# Side-chain changes in a minibinder against histidinol-phosphate aminotransferase

The target is histidinol-phosphate aminotransferase from Ferrimicrobium.

Target sequence: MLSPSLPQVLQSSYHSPQLDVEVRLNTNESPLAPPDGFLRDVASRVVGSSLNRYPDRQARELRSRLGSLHGVGAEAVFVGNGSNEVLQAIFLAYGGPWRNVWIAAPTYGMYAQIAATTRTELLHGRRNRSGSVDAGLVDPDAELVVICDPNNPTGMVEPAELRSLPASRPNQFFVVDRAYHDFDLRQIPEWSGENVALVRTFSKALSLAGLRLGYVVADPAVIEVLYAIYLPYHLSALTQMVALTALDWYQELTAMVHMVTHERDLMGARLGSLGLAPYPSATNFILVDMGVNDAHTVWEQLVARSVLVRDASQWSGVGNALRVTIGTPEENTRFITTLEEVLG

Starting binder sequence: GGYSFLYLVIFKEPDGYYKVFFFYYTEVIKKKLNEEKREELEDELEKLSKEYKYVTKEELEEFLKKLEKLQEKYFGKGEKLLKVYLFER

The two are predicted to dock like this:
């Protein structure tokens, strides 16, 4: 029997527990489902659809609408089944054997996984003492540079001045993951440049993690390459329809972002008052340095009490920490009171 | 239990008007009401959501009073299942 060509990747595959608990705060999902009005609108559009036919092969209407949201045309947009598929498409087009990618841990673990599965050489970057990417730390010989801003799992933003780096590095390709952008309330110019790809998702601020929809905004020449190499009809008719409906409901779906950032700041204060060291956050979660308390042990004790957060203690560059997603006020209170009991 | 059935996110706009967004959830309501009463409440909430999307301060006060009366009608006095967030922008 032919053996797999990448057996080492099979041993390090992603794992996120899906446990039956009362309070679920482990995967950075939105605390509230999309409103019932949105769901009813989706249902009515499903009834009117022709699912026996292939969808628009390149999702052109959806790309046009997403482009308009970002002040660009459809030619600057590629859509995929979640941002992970978008990232994979980028690595298939611009990575691979004889190409490298610079990634600075701690960050989203899938970047290294995708580099491995596409056979792209990983250049291990460093962060400064504040945990940020400085321009001087970005290897000038890197071909791809992946930046998560705001960063998962720390919740921290990269310095605003880093956004000028792509212009000074025209031969590098900057893939900037903006999954948590909506929770960063700073009023600063967006990352831009012909060598910048901005990766986005419907999974966080739009409350549509279950839809599995992501997209990238980039120079039209980049998008042309992505569609040349990718599979035909890769985005289903239902996914395209729900996404278009979500754009009709954009203000309603994103209205809860302010509730989330309000509750985030309250959570950070509560964690600090317990003597723990929460990271500052511009996301919908908080990474908490557990100090003298063993993070994995605390995690087990929370799970035993039906509260699930993410044990980050084994992630590269993180250390003794838990990551908690911001839930409803009631879920956040349940987490804090349960944590107080455990820390006892 | 301890979950609200309605979350309001309200923005006070520069023009002095208020944009109202609210989220209500069938699963929370099902735990407290039989099917007939749940459908009645959901119909009332849908009507109010269409009527009170972008309102004056006086209309906002009227809306909140109507919501309090609905909460009392379906859940009784003293039960607070409505959570309100007010932001300026």
């Amino acid at each position: 029997m032919l053996s797999p060509s990448l057996p080492q990747v099979l041993q390090s595959s992603y794992h996120s527990p899906q446990l039956d608990v009362e309070v679920r705060l482990n995967t950075n999902e939105s605390p509230l489902a999309p409103p019932d009005g949105f769901l009813r609108d989706v249902a009515s559009r499903v009834v009117g659809s022709s699912l026996n036919r292939y969808p628009d092969r390149q999702a052109r209407e959806l790309r046009s609408r997403l482009g308009s949201l970002h002040g660009v045309g459809a030619e600057a947009v590629f859509v995929g089944n979640g941002s992970n598929e978008v990232l994979q498409a980028i690595f298939l087009a611009y990575g691979g054997p004889w190409r490298n990618v610079w990634i600075a841990a701690p960050t989203y673990g899938m970047y290294a996984q995708i580099a491995a599965t596409t056979r792209t050489e990983l250049l291990h970057g460093r962060r400064n003492r504040s945990g940020s990417v400085d321009a001087g730390l970005v290897d000038p010989d890197a071909e791809l540079v992946v930046i998560c801003d705001p960063n998962n799992p720390t919740g921290m933003v990269e310095p605003a001045e880093l956004r000028s780096l792509p212009a000074s590095r025209p031969n590098q390709f900057f893939v900037v993951d903006r999954a948590y952008h909506d929770f960063d309330l700073r009023q600063i110019p967006e990352w831009s440049g012909e060598n910048v790809a901005l990766v986005r998702t419907f999974s966080k601020a739009l409350s549509l993690a279950g839809l599995r929809l992501g997209y990238v905004v980039a120079d039209p020449a980049v998008i042309e390459v992505l569609y040349a190499i990718y599979l035909p009809y890769h985005l289903s008719a239902l996914t395209q329809m729900v996404a278009l409906t979500a754009l009709d409901w954009y203000q309603e779906l994103t209205a809860m972002v302010h509730m989330v950032t309000h509750e985030r700041d309250l959570m950070g204060a509560r964690l600090g008052s317990l003597g723990l060291a929460p990271y500052p956050s511009a996301t919908n979660f908080i990474l908490v340095d557990m100090g003298v308390n063993d993070a994995h042990t605390v995690w087990e004790q929370l799970v035993a009490r039906s509260v699930l957060v993410r044990d980050a203690s084994q992630w590269s560059g993180v250390g003794n920490a838990l990551r908690v997603t911001i839930g409803t006020p009631e879920e956040n209170t349940r987490f804090i009171t349960t944590l107080e009991e455990v820390l006892g | 239990g301890g979950y609200s059935f309605l979350y309001l996110v309200i923005f006070k706009e520069p023009d002095g008007y208020y944009k109202v967004f609210f989220f209500y959830y069938t699963e929370v309501i099902k735990k407290k009401l039989n099917e007939e009463k749940r459908e009645e409440l959901e119909d009332e909430l849908e009507k109010l959501s269409k009527e009170y999307k972008y309102v004056t301060k006086e209309e906002l006060e009227e809306f909140l009073k109507k919501l309090e009366k609905l909460q009392e009608k379906y859940f009784g006095k003293g039960e607070k299942l409505l959570k309100v967030y007010l932001f300026e922008r």

All structures are predicted, and every binding outcome is computed from them rather than measured.

## The first two strands and the N-terminal loop

The binder mutant Tyr3Phe/Val9Ile ranks level with the starting design, which remains the template for further changes. Binder Tyr3 rests against target Glu330 and Glu331, whereas phenylalanine only grazes them. The longer Ile9 settles against target Ala255 and Met256, where valine makes little contact, and binder Glu42 gains a salt bridge to target Arg40. The gains and losses may cancel.

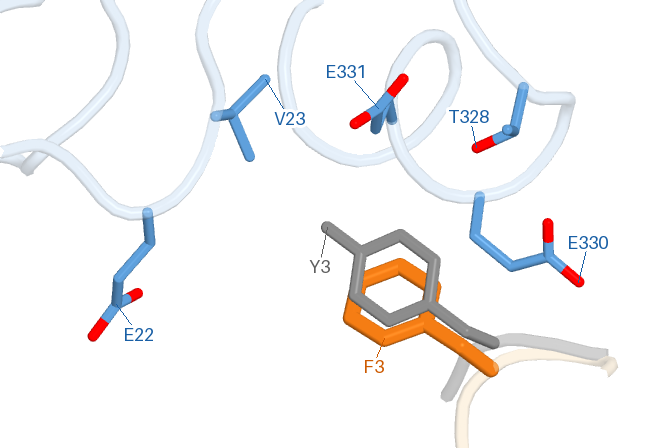
Tyr3Phe near target Thr328, Glu330 and Glu331, with the old side chain gray, the new one orange and target residues blue. Dashes in these pictures mark polar contacts in a single prediction; the text counts only contacts that most of the models share.

Phe23Tyr with Tyr85His is predicted to weaken binding greatly. In the template, Phe23 lies against nonpolar target Leu32, Pro35, Ala255 and Met256, while Tyr85 contacts target Met259 and His262 and hydrogen-bonds to Glu263. The mutant cannot be placed reliably, but an added hydroxyl may be costly to bury at 23, and histidine may be too short at 85.

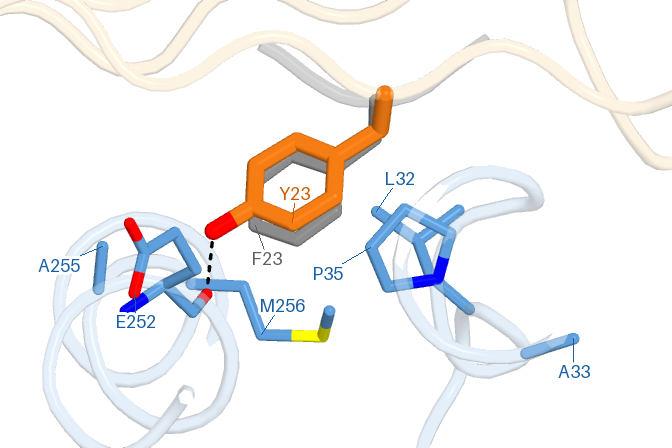
Phe23Tyr among target Leu32, Pro35, Ala255 and Met256.

The Val9Lys/Glu46Ala mutant ranks far lower. Template Val9 sits at the fringe of target Ala255 and Met259, and Glu46 only brushes target Arg40. The new contacts are uncertain, though a lysine charge would plausibly suit this nonpolar patch poorly.

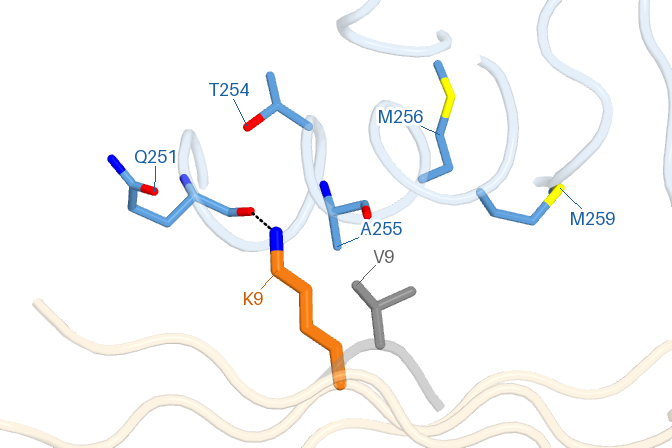
Val9Lys beside target Ala255, Met256 and Met259.

Combining Phe11Glu and Phe23Met lowers the ranking sharply. Binder Glu11 keeps the contact with target His258 and adds a hydrogen bond, but Met23 retains only target Leu32, giving up Pro35, Ala255 and Met256. A flexible chain may cover this surface less well than a ring, although the two changes are not tested separately.

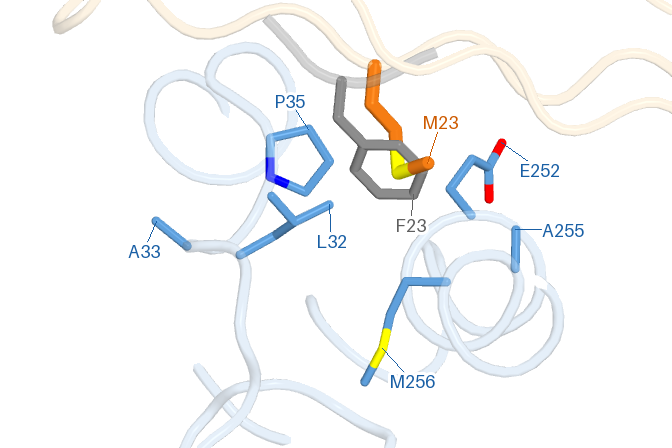
Phe23Met among target Leu32, Pro35, Ala255 and Met256.

## The third strand and its neighbors

Lys83Ile together with Tyr85Trp ranks far below the template. Either residue at binder position 83 touches target Pro329. Trp85 keeps target Met259 and His262 and reaches Pro329, but lacks tyrosine's hydrogen bond to Glu263, and binder Phe87 loses target His262. The bulkier ring may sacrifice a useful polar contact while crowding its neighbor.

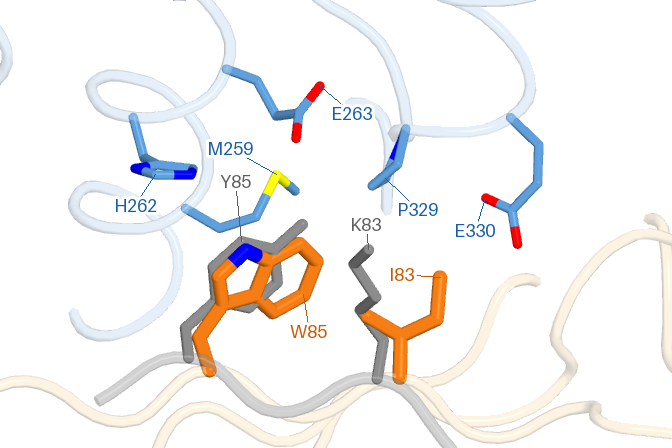
Tyr85Trp and Lys83Ile near target Met259, His262, Glu263 and Pro329.

Phe11Asn with Tyr24Glu is predicted to strengthen binding, and this mutant becomes the template. The direct contacts do not explain why: Asn11 largely withdraws from target His258, and Glu24 replaces a ring lying against target Asp36 with a like charge. Shifts elsewhere may compensate, as binder Tyr7 closes on target Glu330 and binder Phe87 on target Met259, although binder Tyr3 loses its Glu330 contact.

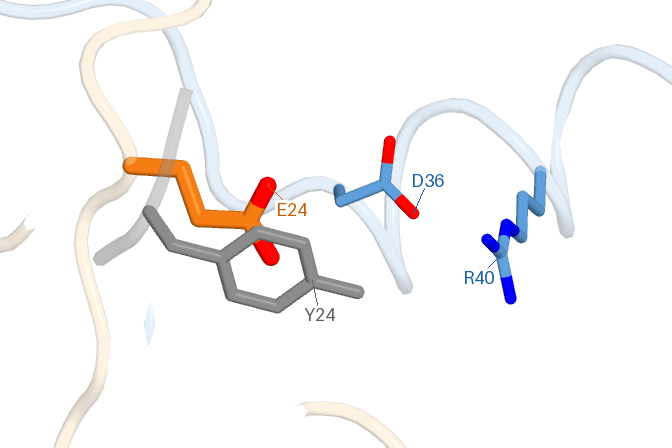
Tyr24Glu beside target Asp36 and Arg40.

Pairing Gly2Tyr with Phe87Thr gives a far lower rank. Template Gly2 scarcely reaches target Glu330, whereas Phe87 spans target His258, Met259 and His262. No dependable complex is predicted for the mutant. Threonine may be too small to cover that helix surface, and replacing glycine may also constrain the binder's loop.

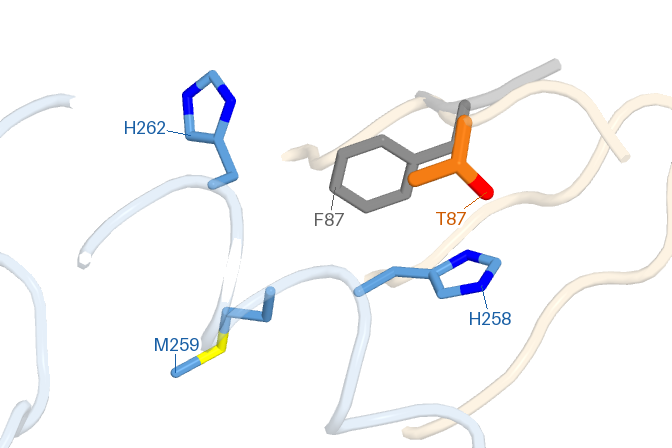
Phe87Thr, overlaid on the template's pose, near target His258, Met259 and His262.

For Val9Phe/Phe22Tyr, predicted binding is much weaker. In the template, Val9 lightly touches target Ala255 and Met259, as Phe22 does target Pro35. The mutant's placement is unresolved, so overfilling of the space at position 9 is only a possible explanation.

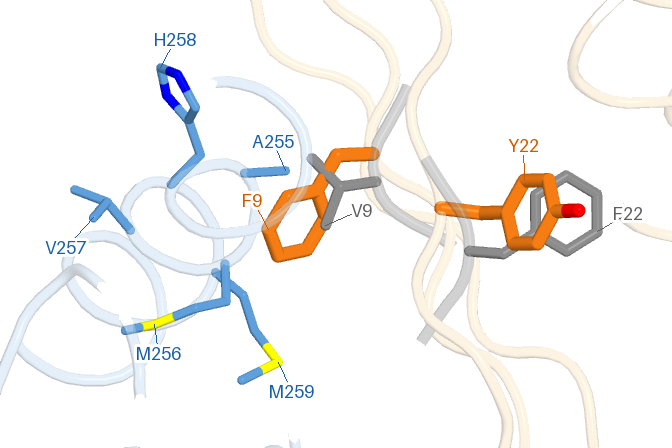
Val9Phe and Phe22Tyr with target Ala255, Met256, His258 and Met259.

## The second helix and the sheet

The Val9Ala/Glu42Ser mutant ranks far lower. Serine removes a binder negative charge near target Asp36, which should ease repulsion, while alanine shortens the side chain facing target Ala255 and Met259. Without a trustworthy complex the cause stays open, but alanine may underfill the space or support the strand less well than valine.

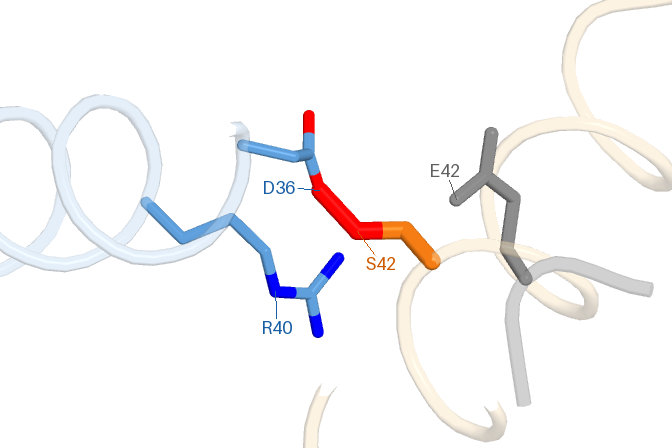
Glu42Ser beside target Asp36 and Arg40.

Glu24Asp plus Tyr85Glu is predicted to weaken binding severely. Binder position 24, near target Asp36, stays acidic. Position 85 loses the ring that covers target Met259 and His262, and its hydrogen-bond donor to Glu263 gives way to a carboxylate. Lost packing and repulsion are plausible causes, though the new contacts cannot be assigned.

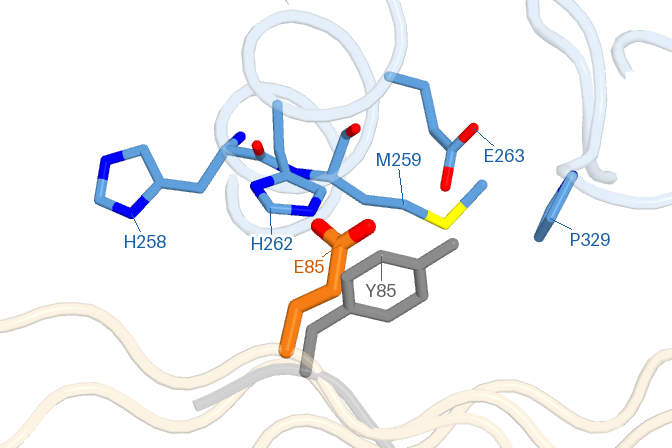
Tyr85Glu, overlaid on the template's pose, near target Met259, His262 and Glu263.

Asn11Phe plus Glu42Leu ranks higher, and both changes enter the template. The restored Phe11 again lies against target His258, and Leu42 contacts target Asp36 without glutamate's repelling charge. Binder Glu24 now hydrogen-bonds to the Asp36 backbone, binder Val9 engages target Ala255, and target Met259 trades binder Phe87 for Tyr7. Renewed aromatic contact and reduced acidic crowding may both contribute.

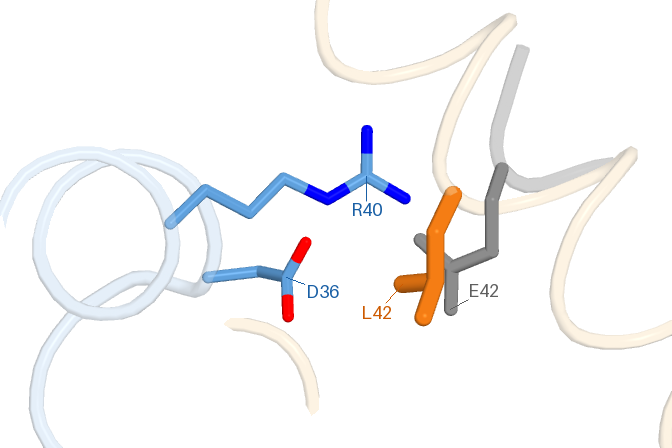
Glu42Leu beside target Asp36 and Arg40.

Tyr25Asn with Leu42Phe leaves the ranking essentially unchanged, so the template is kept. Asn25 touches target Leu32 as tyrosine does, and Phe42 takes over leucine's contact with target Asp36. Both positions seem to tolerate a different size, unless opposing effects cancel.

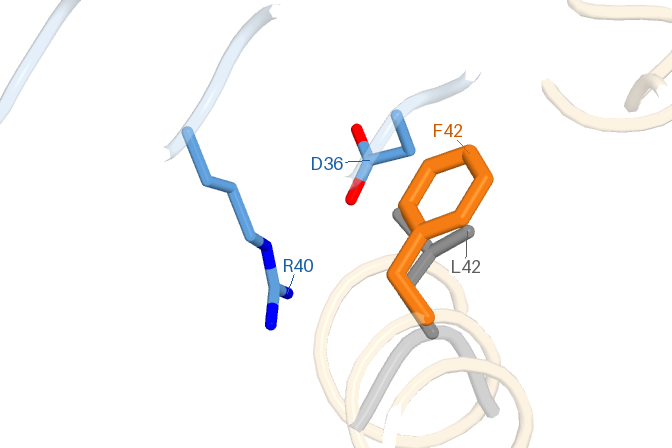
Leu42Phe beside target Asp36 and Arg40.

Tyr25Asn with Glu46Asn is predicted to strengthen binding, and the pair is carried forward. Binder position 25 keeps its contact with target Leu32. Position 46 exchanges a salt bridge to target Arg40 for hydrogen bonds to target Asp36 and the Gly37 backbone. Unlike a carboxylate, an amide can donate hydrogen bonds, which may suit this acidic spot. Because Tyr25Asn also occurs in the preceding neutral mutant, Glu46Asn is the likelier contributor, though it is never tested alone.

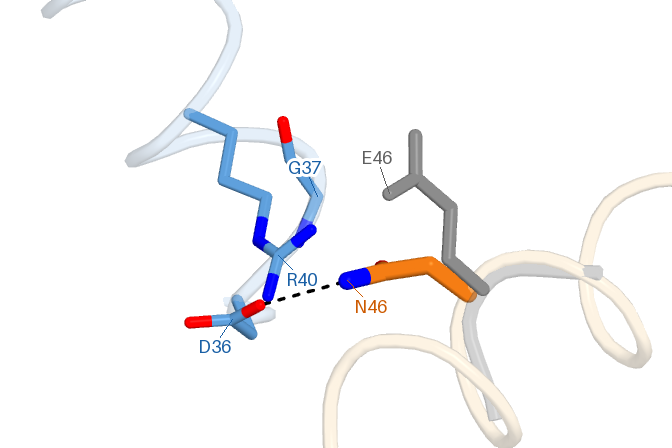
Glu46Asn near target Asp36, Gly37 and Arg40.

## The second strand and the binder's N-terminal segment

The ranking falls steeply with Phe11Gly and Glu24Pro. Gly11 has no side chain to meet target His258. Pro24 abandons glutamate's packing and backbone hydrogen bond with target Asp36 and merely skims Leu32, while binder Asn46 loses its bonds to target Asp36 and Gly37. Glycine and proline both tend to destabilize strands, so a distorted sheet may add to these losses.

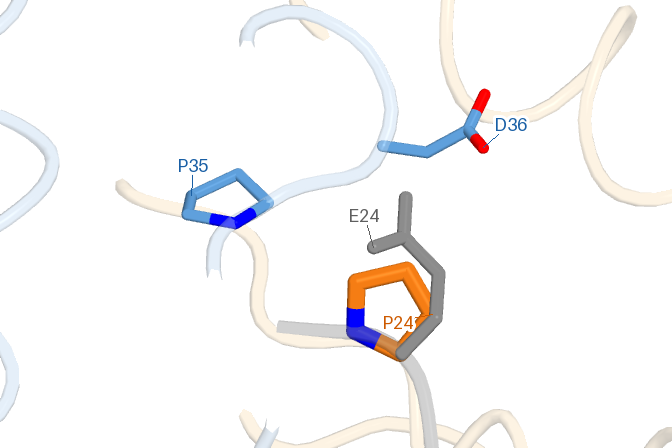
Glu24Pro beside target Pro35 and Asp36.

Ser4Tyr/Phe22Tyr ranks on a par with the template and is not retained. Tyr4 keeps the backbone hydrogen bond to target Glu330 and swaps serine's side-chain bond for packing against target Pro329 and Glu330. Binder Tyr3 loses target Glu330 and Glu331, perhaps offsetting that packing. Tyr22, like phenylalanine, hardly reaches target Pro35, and its apparent tolerance here points to Val9Phe as the likelier problem in their earlier pairing.

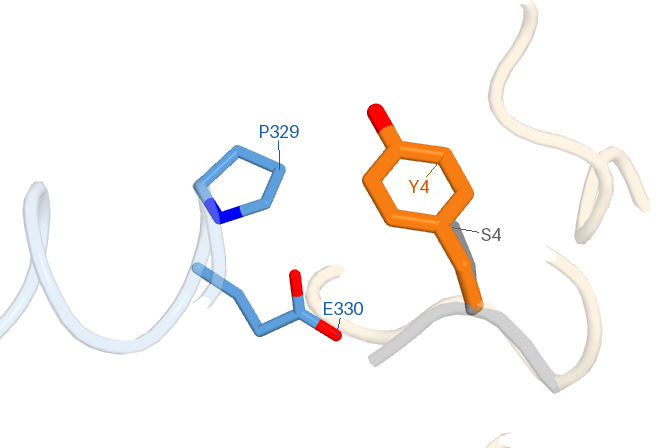
Ser4Tyr beside target Pro329 and Glu330.

## The complete interface

The best design carries Tyr24Glu, Tyr25Asn, Glu42Leu and Glu46Asn, and ranks far higher than the start.

Final binder sequence: GGYSFLYLVIFKEPDGYYKVFFFENTEVIKKKLNEEKREELLDELNKLSKEYKYVTKEELEEFLKKLEKLQEKYFGKGEKLLKVYLFER

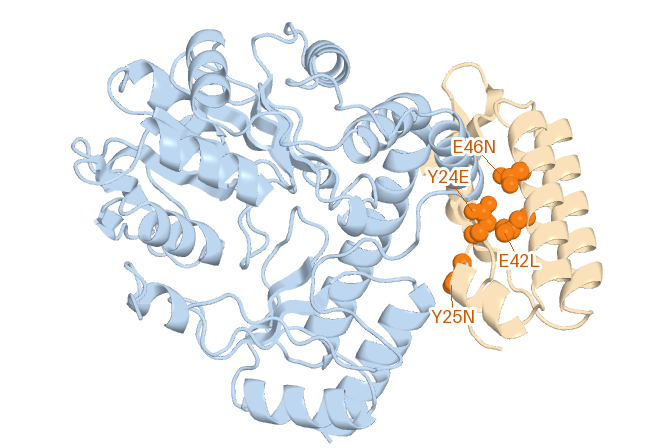
The final complex, with the target pale blue, the binder pale orange and side chains that differ from the start as orange spheres.

The predictions favor a binder sheet that presents aromatic side chains: Phe23 on target Pro35, Ala255 and Met256, Phe87 on target His258 and His262, and Tyr85 on target Met259 and His262 with its hydroxyl bonded to Glu263. Binder Tyr7, bonded to target Glu330, and Phe21, against target Gln251, Glu252 and Ala255, also form this face but are never varied. Position 9 appears to suit valine or isoleucine. Binder Phe11 covers target His258, although asparagine there also occurs in an improved mutant.

Around target Asp36, the favored binder combination is a neutral hydrophobic residue at 42, an amide at 46 and a Glu24 that reaches the target backbone. Binder positions 3, 4, 22 and 25 appear more permissive.

The predictions disfavor mutants that replace the rings at 23, 85 or 87, put a charged, bulky or very small residue at 9, or bring glycine and proline into the strands. Since every mutant pairs two changes, these preferences for individual positions remain inferences.